# Side-chain swaps in a minibinder against Mesoplasma florum thymidine kinase

The target is thymidine kinase from Mesoplasma florum, an enzyme that phosphorylates thymidine. The modelled site consists mostly of loops and mixes hydrophobic, polar and charged residues.

Target sequence: MIPNRDTIEQKQLGWVELITGCMFAGKTEEFIKRLRRHAFAKRNVIAFKPVIDTRYAVNEVASHAGTLLPSIPVNSTAELKEKLEAKILEKKVDVVGIDEIQFFDEAIVDYIEELADRGIIVIVTGLDKDFRSQPFKNVDRILPLAEMVDKLTAICQKCGNFANRTQRIIDGKPADWNSPLILVDGNDSYEARCRNCYQIEKG

Starting 91-residue minibinder: QPKVDGKDEIVKKADISLKGDNWIIEIDDNKIEIPLDEKNKEDREAYEILKKFLNGLDPEREYTLEEILFRILYVISKEKHEKRIRELLNQ

In silico complex, binder last:
Amino acid sequence: MIPNRDTIEQKQLGWVELITGCMFAGKTEEFIKRLRRHAFAKRNVIAFKPVIDTRYAVNEVASHAGTLLPSIPVNSTAELKEKLEAKILEKKVDVVGIDEIQFFDEAIVDYIEELADRGIIVIVTGLDKDFRSQPFKNVDRILPLAEMVDKLTAICQKCGNFANRTQRIIDGKPADWNSPLILVDGNDSYEARCRNCYQIEKG
Amino acid sequence: QPKVDGKDEIVKKADISLKGDNWIIEIDDNKIEIPLDEKNKEDREAYEILKKFLNGLDPEREYTLEEILFRILYVISKEKHEKRIRELLNQ
């Protein structure tokens, strides 16, 4: 076989995988599982997380084969790009993981597409809805762009059915649409709820 | 859709500190006090996570008040969830 010039210089494109769902749906666990499988296959894997993500993600990415797979904390797309591009200059990067994509600025979406166009497999997680059950930024744009999408469910903390909503609770009661943004005495939290148990009153 | 008052305001500075038995979260001119159980590992870890986040805000990035408050509540909610899971697994 004699390759033509186009065949020799063509690169296989990557793709985007989105793991989404409400809080407590197990997105980070699935994320770590996929990254570990690529690392076991000896692919070069780099993972990122927002600084607010806990040290749990670092501990959970550790390889079962004894190879650590650290998740690099970053504050912005610019910082992520700076660190990742430096790694790419050092050697080929096959897989990039980005946890909690909703916490990044909006530039992250264009960069994910750029990485996939460069032959990199990009695996991302993110919340699909905010506490008002509206689409979360970044995830709403990534959904139609991703080649693979997995929408995970949690267990409703009120009734035990499948949950896909993140319910804000203030002083033991569901928040309404216009609930104050200011935390009060630490009695605010999120929990997972199904459609039937989710409550948000408008006005 | 109705907007929550102040959610689009850009936060210029934020910090967290300990005063007695409370976390003190300062966002611009506002203070929020959250009780801390110093004997609880998860409370101490949540404090350190929030401190790292608030002290490390990217100066080239604008954060809205809603964004900052959501992230604070996100950390608190994860710690409460982990406490519950640990309790169930220790039975």
């Amino acid at each position: 076989m004699i390759p033509n010039r186009d065949t020799i210089e063509q690169k296989q494109l990557g793709w985007v995988e989105l793991i989404t769902g409400c809080m407590f749906a197990g997105k980070t666990e699935e994320f770590i599982k996929r990254l570990r499988r690529h690392a076991f296959a000896k692919r070069n894997v780099i993972a990122f997380k927002p600084v607010i993500d806990t040290r749990y993600a670092v501990n959970e990415v550790a390889s079962h084969a004894g190879t650590l797979l650290p998740s690099i904390p970053v504050n912005s797309t610019a910082e992520l790009k700076e660190k990742l591009e430096a790694k790419i200059l050092e050697k080929k990067v096959d897989v990039v993981g980005i946890d909690e994509i909703q916490f990044f600025d909006e530039a992250i979406v264009d960069y994910i597409e750029e990485l996939a166009d460069r032959g990199i497999i990009v695996i991302v997680t993110g919340l699909d809805k905010d506490f008002r059950s509206q689409p979360f930024k970044n995830v709403d744009r990534i959904l139609p762009l991703a080649e693979m999408v997995d929408k995970l469910t949690a267990i409703c903390q009120k009734c035990g059915n499948f949950a896909n909503r993140t319910q804000r609770i203030i002083d033991g009661k569901p928040a309404d649409w216009n609930s104050p943004l200011i935390l009060v005495d630490g009695n605010d939290s999120y929990e997972a709820r199904c459609r039937n148990c989710y409550q948000i009153e408008k006005g | 859709q109705p907007k929550v008052d102040g959610k689009d305001e850009i936060v210029k500075k934020a910090d967290i500190s300990l005063k007695g038995d409370n976390w003190i979260i300062e966002i611009d001119d506002n203070k929020i006090e959250i009780p801390l159980d110093e004997k609880n590992k998860e409370d101490r870890e949540a404090y350190e996570i929030l401190k790292k986040f608030l002290n490390g805000l990217d100066p080239e990035r604008e954060y809205t008040l809603e964004e900052i408050l959501f992230r604070i509540l996100y950390v608190i909610s994860k710690e409460k969830h982990e406490k519950r899971i640990r309790e169930l697994l220790n039975q």

Every structure and effect on binding here comes from computation, not experiment. Each variant is compared with the parent sequence, the best binder up to that point.

## 1. Y to K at position 74

Swapping Y to K at position 74 is predicted to be highly unfavorable. On the binder's second helix, Y74 lies against target M23 and F103 and hydrogen-bonds to target E100. Lysine yields no reliable pose, suggesting that a complementary charge cannot replace the ring and hydroxyl.

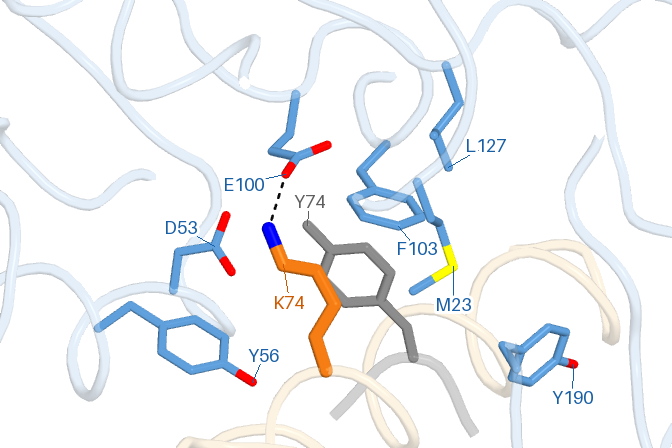
Y (gray) to K (orange) at position 74, with target residues including M23, E100 and F103 in blue. In every panel, a dashed line is a polar contact in that particular model; the text goes by what most predictions agree on, which may be fewer bonds.

## 2. K to R at position 80

The takeaway for K to R at position 80 is that predicted binding holds steady. This second-helix residue keeps its hydrogen bond to the target G186 backbone and adds one to that of D188, while some packing elsewhere disappears.

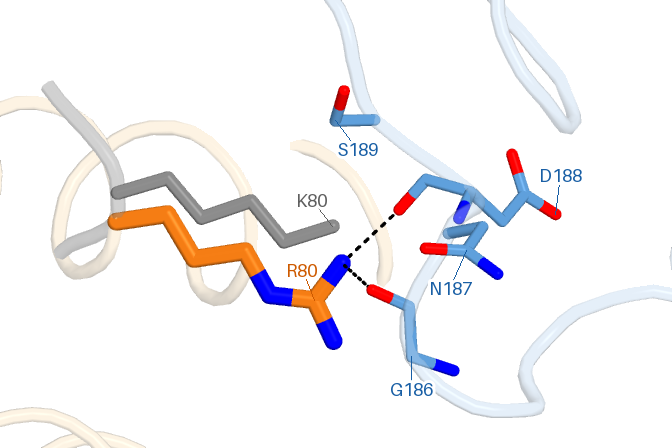
K to R at position 80, beside target G186 and D188.

## 3. Q to V at position 1

The variant with Q to V at position 1 shows essentially no change in computed affinity. The pose shifts and the binder's terminus trades target W177 for V184, so neither contact seems decisive.

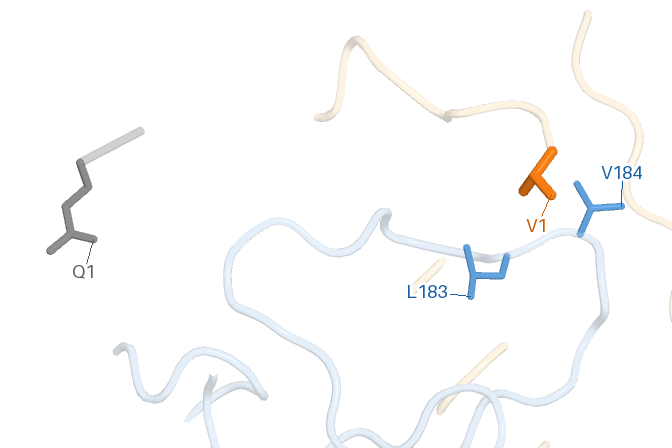
Q to V at position 1, near target L183 and V184, with the old binder overlaid on the new pose.

## 4. L to F at position 69

The L to F swap at position 69 is neutral for predicted affinity. On the second helix, leucine touches target L181, and the larger ring also reaches target R168 and I182. The binder shifts and its L73 loses target R168, possibly offsetting the gain.

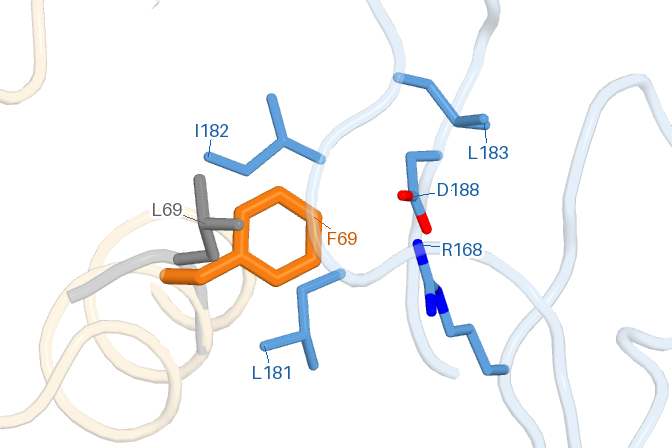
L to F at position 69, with target R168, L181 and I182.

## 5. L to Y at position 73

With L to Y at position 73, affinity is expected to decrease. This second-helix leucine nestles among target R168, L183, D188 and Y190. Tyrosine exchanges the first two for target G186, suggesting that a rigid ring fits this space poorly.

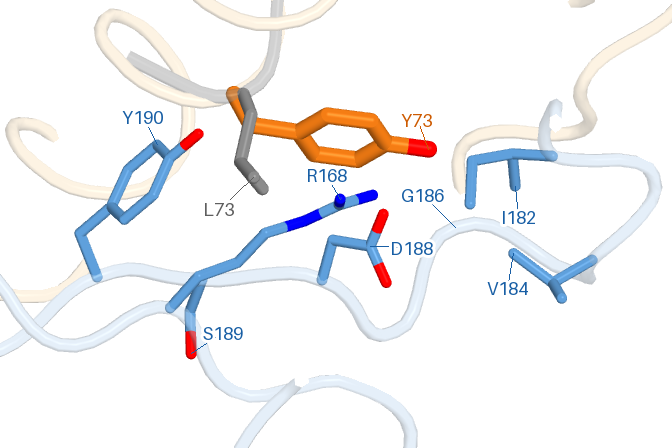
L to Y at position 73, with target R168, G186, D188 and Y190.

## 6. R to L at position 71

R to L at position 71 is unfavorable for modelled binding. From the second helix, arginine contacts target I52 and F103 and hydrogen-bonds to the latter's backbone. Leucine keeps both packing partners but cannot form that bond, and its shorter, branched shape may fit less well.

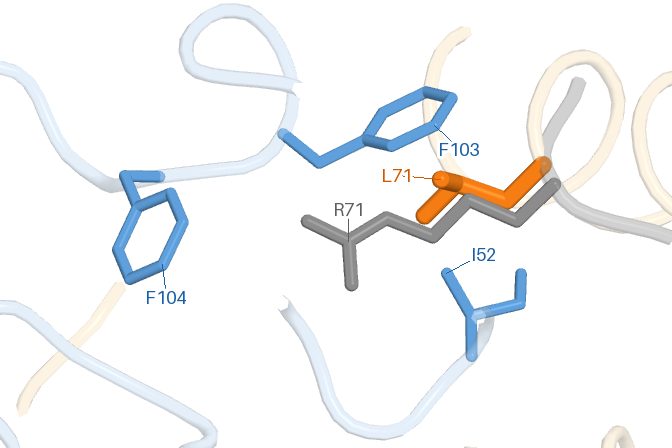
R to L at position 71, beside target I52 and F103.

## 7. R to M at position 71

For R to M at position 71, the upshot is steady predicted binding. Methionine also retains target I52 and F103 without the hydrogen bond, so that loss alone cannot explain leucine's result. A long, flexible side chain may matter more.

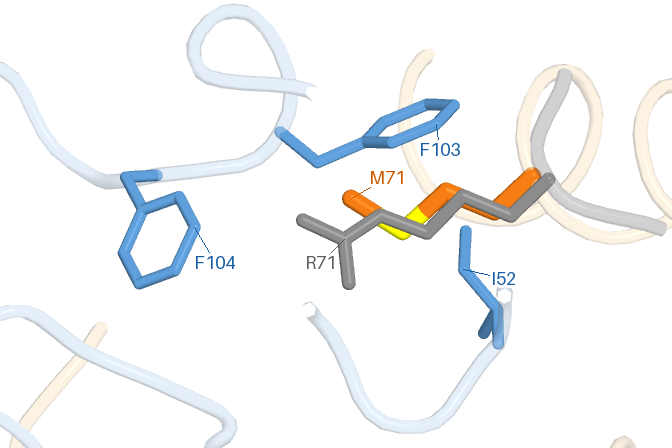
R to M at position 71, beside target I52 and F103.

## 8. Y to V at position 74

The Y to V variant at position 74 shows a large loss in computed affinity and cannot be placed with confidence. Valine is probably too short to cover target M23 and F103, and it has no hydroxyl for target E100.

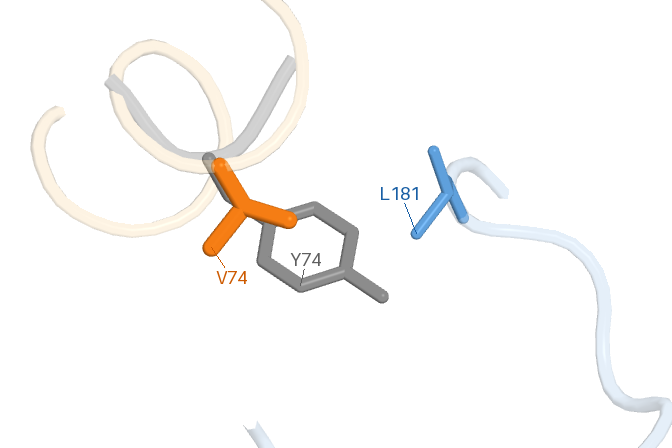
Y to V at position 74, near target L181, with the old binder overlaid on the new pose.

## 9. Swaps at positions 32, 71, 76 and 84

Combining I to V at position 32, R to M at 71, I to V at 76 and R to K at 84 sharply reduces predicted affinity. In the parent sequence, third-strand I32 rests on target L183, while I76 and R84 only graze the target. No dependable pose emerges. Binder M71 is tolerated alone, but the loss cannot be assigned to one swap.

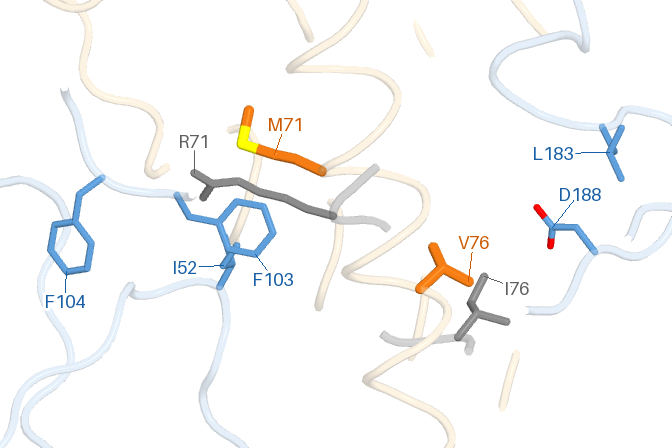
R to M at position 71 and I to V at 76, with target I52, F103, L183 and D188.

## 10. V to T at position 75

With V to T at position 75, affinity is expected to fall. The second-helix valine meets target I52. Threonine is similar in size, so its hydroxyl may be unwelcome at this hydrophobic contact, although the new pose is uncertain.

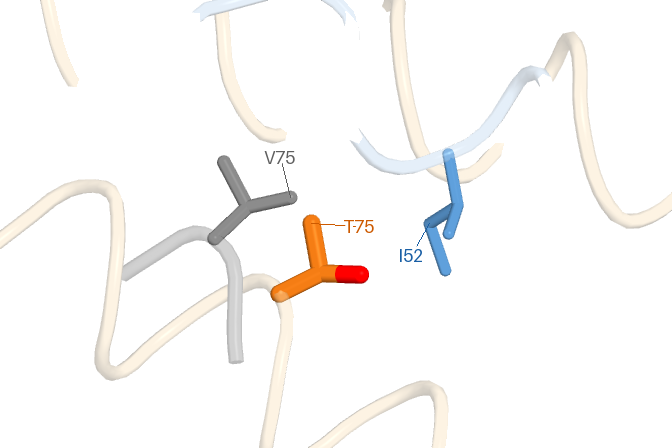
V to T at position 75, beside target I52.

## 11. H to Y at position 81

H to Y at position 81 has no appreciable effect on predicted binding. Either ring, late in the second helix, leans against target F24, and they appear to serve equally well.

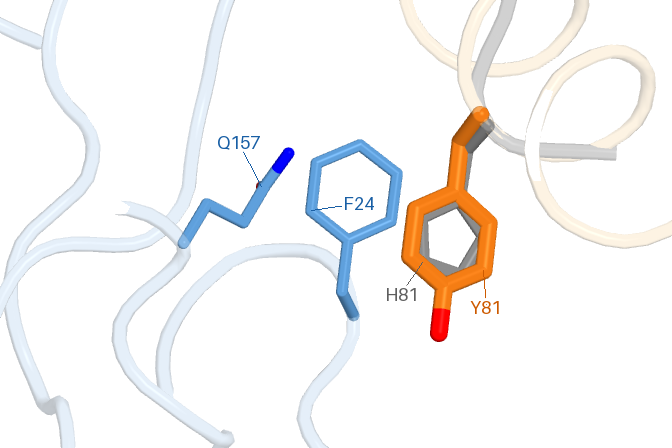
H to Y at position 81, with target F24 and Q157.

## 12. D to L at position 58

The takeaway for D to L at position 58 is that modelled binding stays level. The loop aspartate only brushes target S76, and leucine finds no lasting partner in a shifted pose, suggesting a peripheral position.

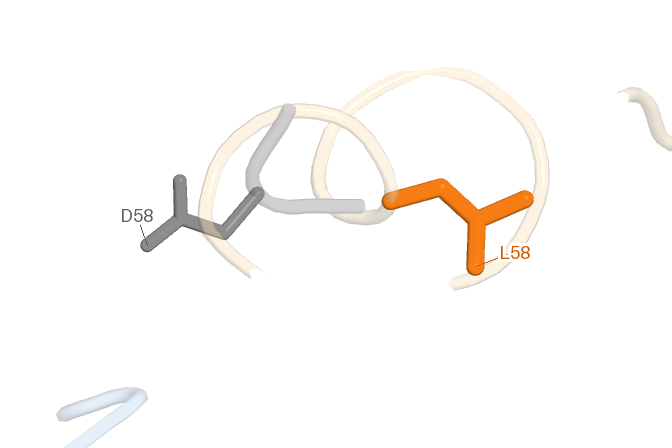
D to L at position 58, with the old binder overlaid on the new pose and no target residue near enough to draw.

## 13. P to R at position 35

The variant with P to R at position 35 loses computed affinity. Proline on the third strand sits against target D185, whereas arginine makes no persistent contact despite its opposite charge. Proline's compact shape or backbone restraint may be what helps.

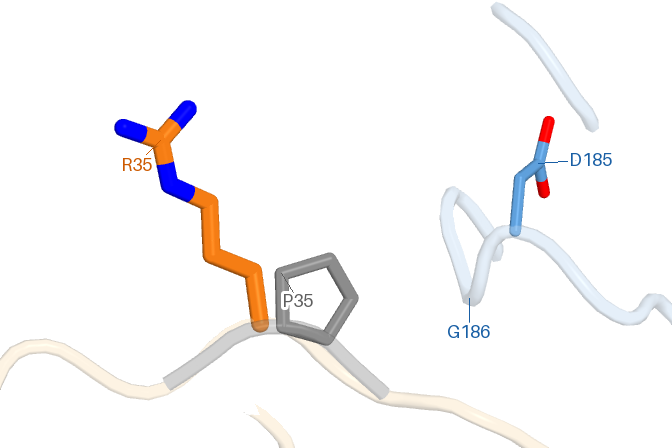
P to R at position 35, near target D185 and G186.

## 14. L to R at position 73

The L to R swap at position 73 enhances predicted affinity and is carried forward. Arginine gives up target L183 but keeps R168, D188 and Y190. It adds a salt bridge to target D188 and hydrogen bonds to target Y190 and the L181 backbone. These bonds, seen with neither leucine nor tyrosine, plausibly outweigh repulsion from target R168.

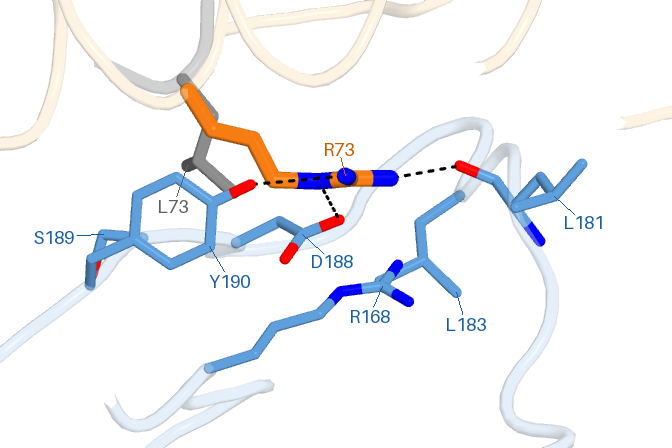
L to R at position 73, among target R168, L181, D188 and Y190.

## 15. Swaps at positions 49, 71, 75 and 81

With I to L at position 49, R to S at 71, V to R at 75 and H to V at 81, affinity is expected to drop steeply. In the parent sequence, the first three positions converge on target I52 and the last meets target F24. Disrupted packing around target I52 is a plausible cause, but the pose is unreliable and no swap is isolated.

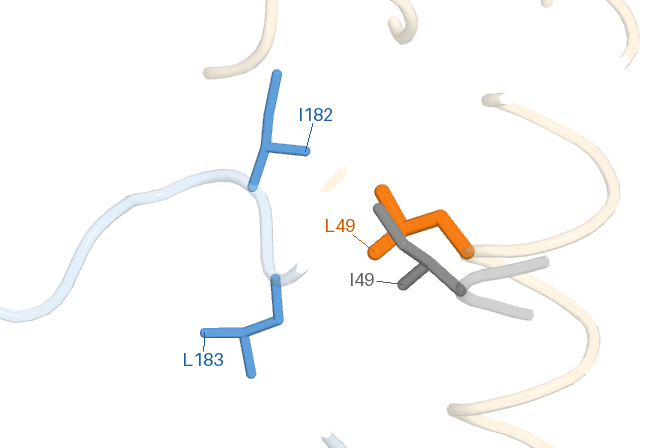
I to L at position 49, near target I182 and L183, with the old binder overlaid on the new pose.

## 16. Swaps at positions 32, 49, 70 and 77

Together, I to M at position 32, I to N at 49, F to W at 70 and S to Y at 77 are predicted to be highly unfavorable. Beforehand, binder I32 and I49 touch target I182 and I52, respectively. Binder F70 sits among target F103, L127, F136 and Y190, and binder S77 hydrogen-bonds to the target Y190 backbone. Crowding or lost hydrophobic contact could be responsible, but no trustworthy pose is available to tell.

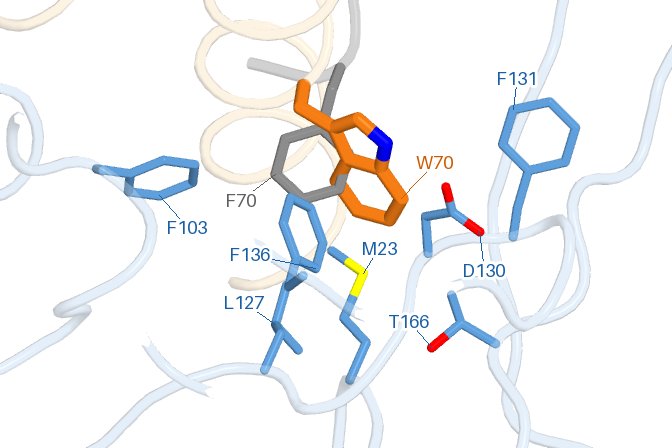
F to W at position 70, with target F103, L127, F131 and F136.

## 17. F to H at position 53

For F to H at position 53, the upshot is improved predicted binding, and the swap joins the parent sequence. Both rings contact target I52 from the first helix, and binder Y74 now reaches that residue too. The contacts otherwise leave the gain unexplained.

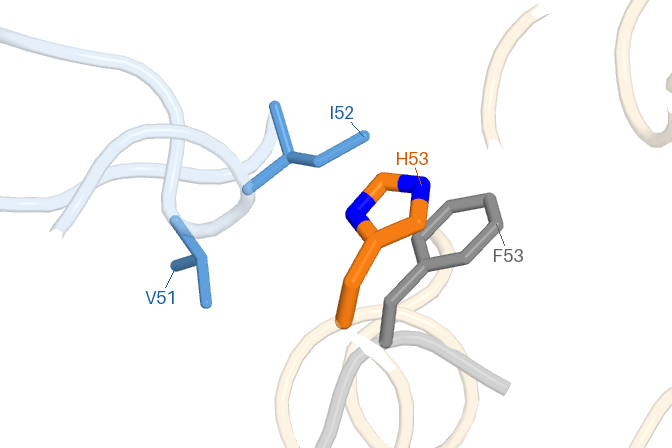
F to H at position 53, beside target V51 and I52.

## 18. Swaps at positions 11, 23, 60 and 79

The variant with V to I at position 11, W to F at 23, E to D at 60 and E to M at 79 gains slightly in computed affinity, and all four are kept. The first three make no stable target contact, while position 79 skims target T54 instead of R55. Elsewhere, binder D8 gains a salt bridge to target R132, and binder E66 settles against target F131 and R132. The benefit may be indirect, and no single swap can be credited.

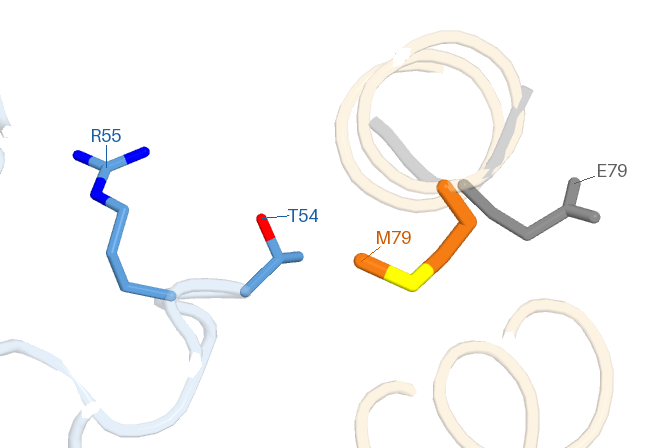
E to M at position 79, near target T54 and R55.

## 19. K to H at position 80

The K to H swap at position 80 slightly reduces predicted affinity and is not kept. In the current parent sequence, lysine hydrogen-bonds to target N187 and lies along target S189. Histidine loses the bond and scarcely reaches the serine. Since arginine is tolerated in an earlier background, length probably helps here.

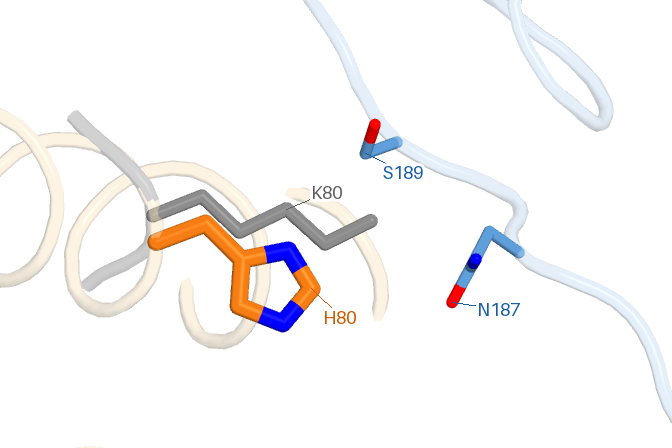
K to H at position 80, beside target N187 and S189.

## The final design and what the target favors

The best design is variant 18, which carries L to R at position 73, F to H at 53, V to I at 11, W to F at 23, E to D at 60 and E to M at 79. Its predicted binding is far better than that of the starting design, and its interface is modelled with moderate confidence.

Final sequence: QPKVDGKDEIIKKADISLKGDNFIIEIDDNKIEIPLDEKNKEDREAYEILKKHLNGLDPDREYTLEEILFRIRYVISKMKHEKRIRELLNQ

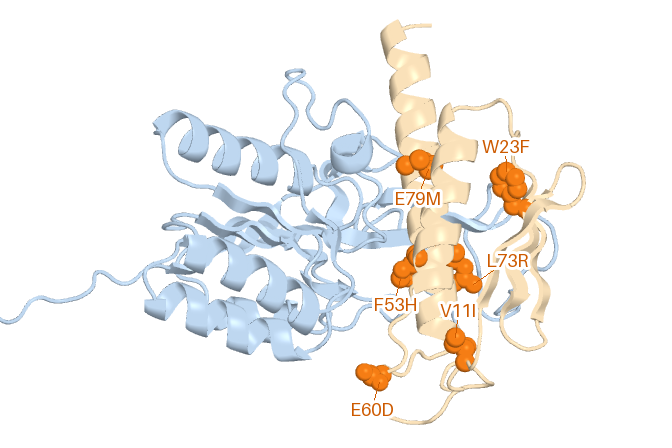
The final complex, with the target pale blue, the binder pale orange and side chains that differ from the start as orange spheres.

The predictions favor an interface built on the binder's second helix. Tyrosine suits position 74, covering target M23, F103 and L127 while bonding to target E100. Arginine suits position 73, pairing with target D188. Binder F70 occupies a largely aromatic patch and S77 bonds to the target backbone, though neither is varied alone.

Around target I52, the models prefer valine to threonine at position 75, histidine to phenylalanine at 53, and long, flexible arginine or methionine to leucine at 71. Position 80 accepts lysine or arginine, and 81 accepts histidine or tyrosine. The predictions argue against lysine or valine at 74, tyrosine at 73, arginine in place of proline at 35 and, mildly, histidine at 80. They also counsel caution in changing several packing residues at once, since every such variant here fares far worse.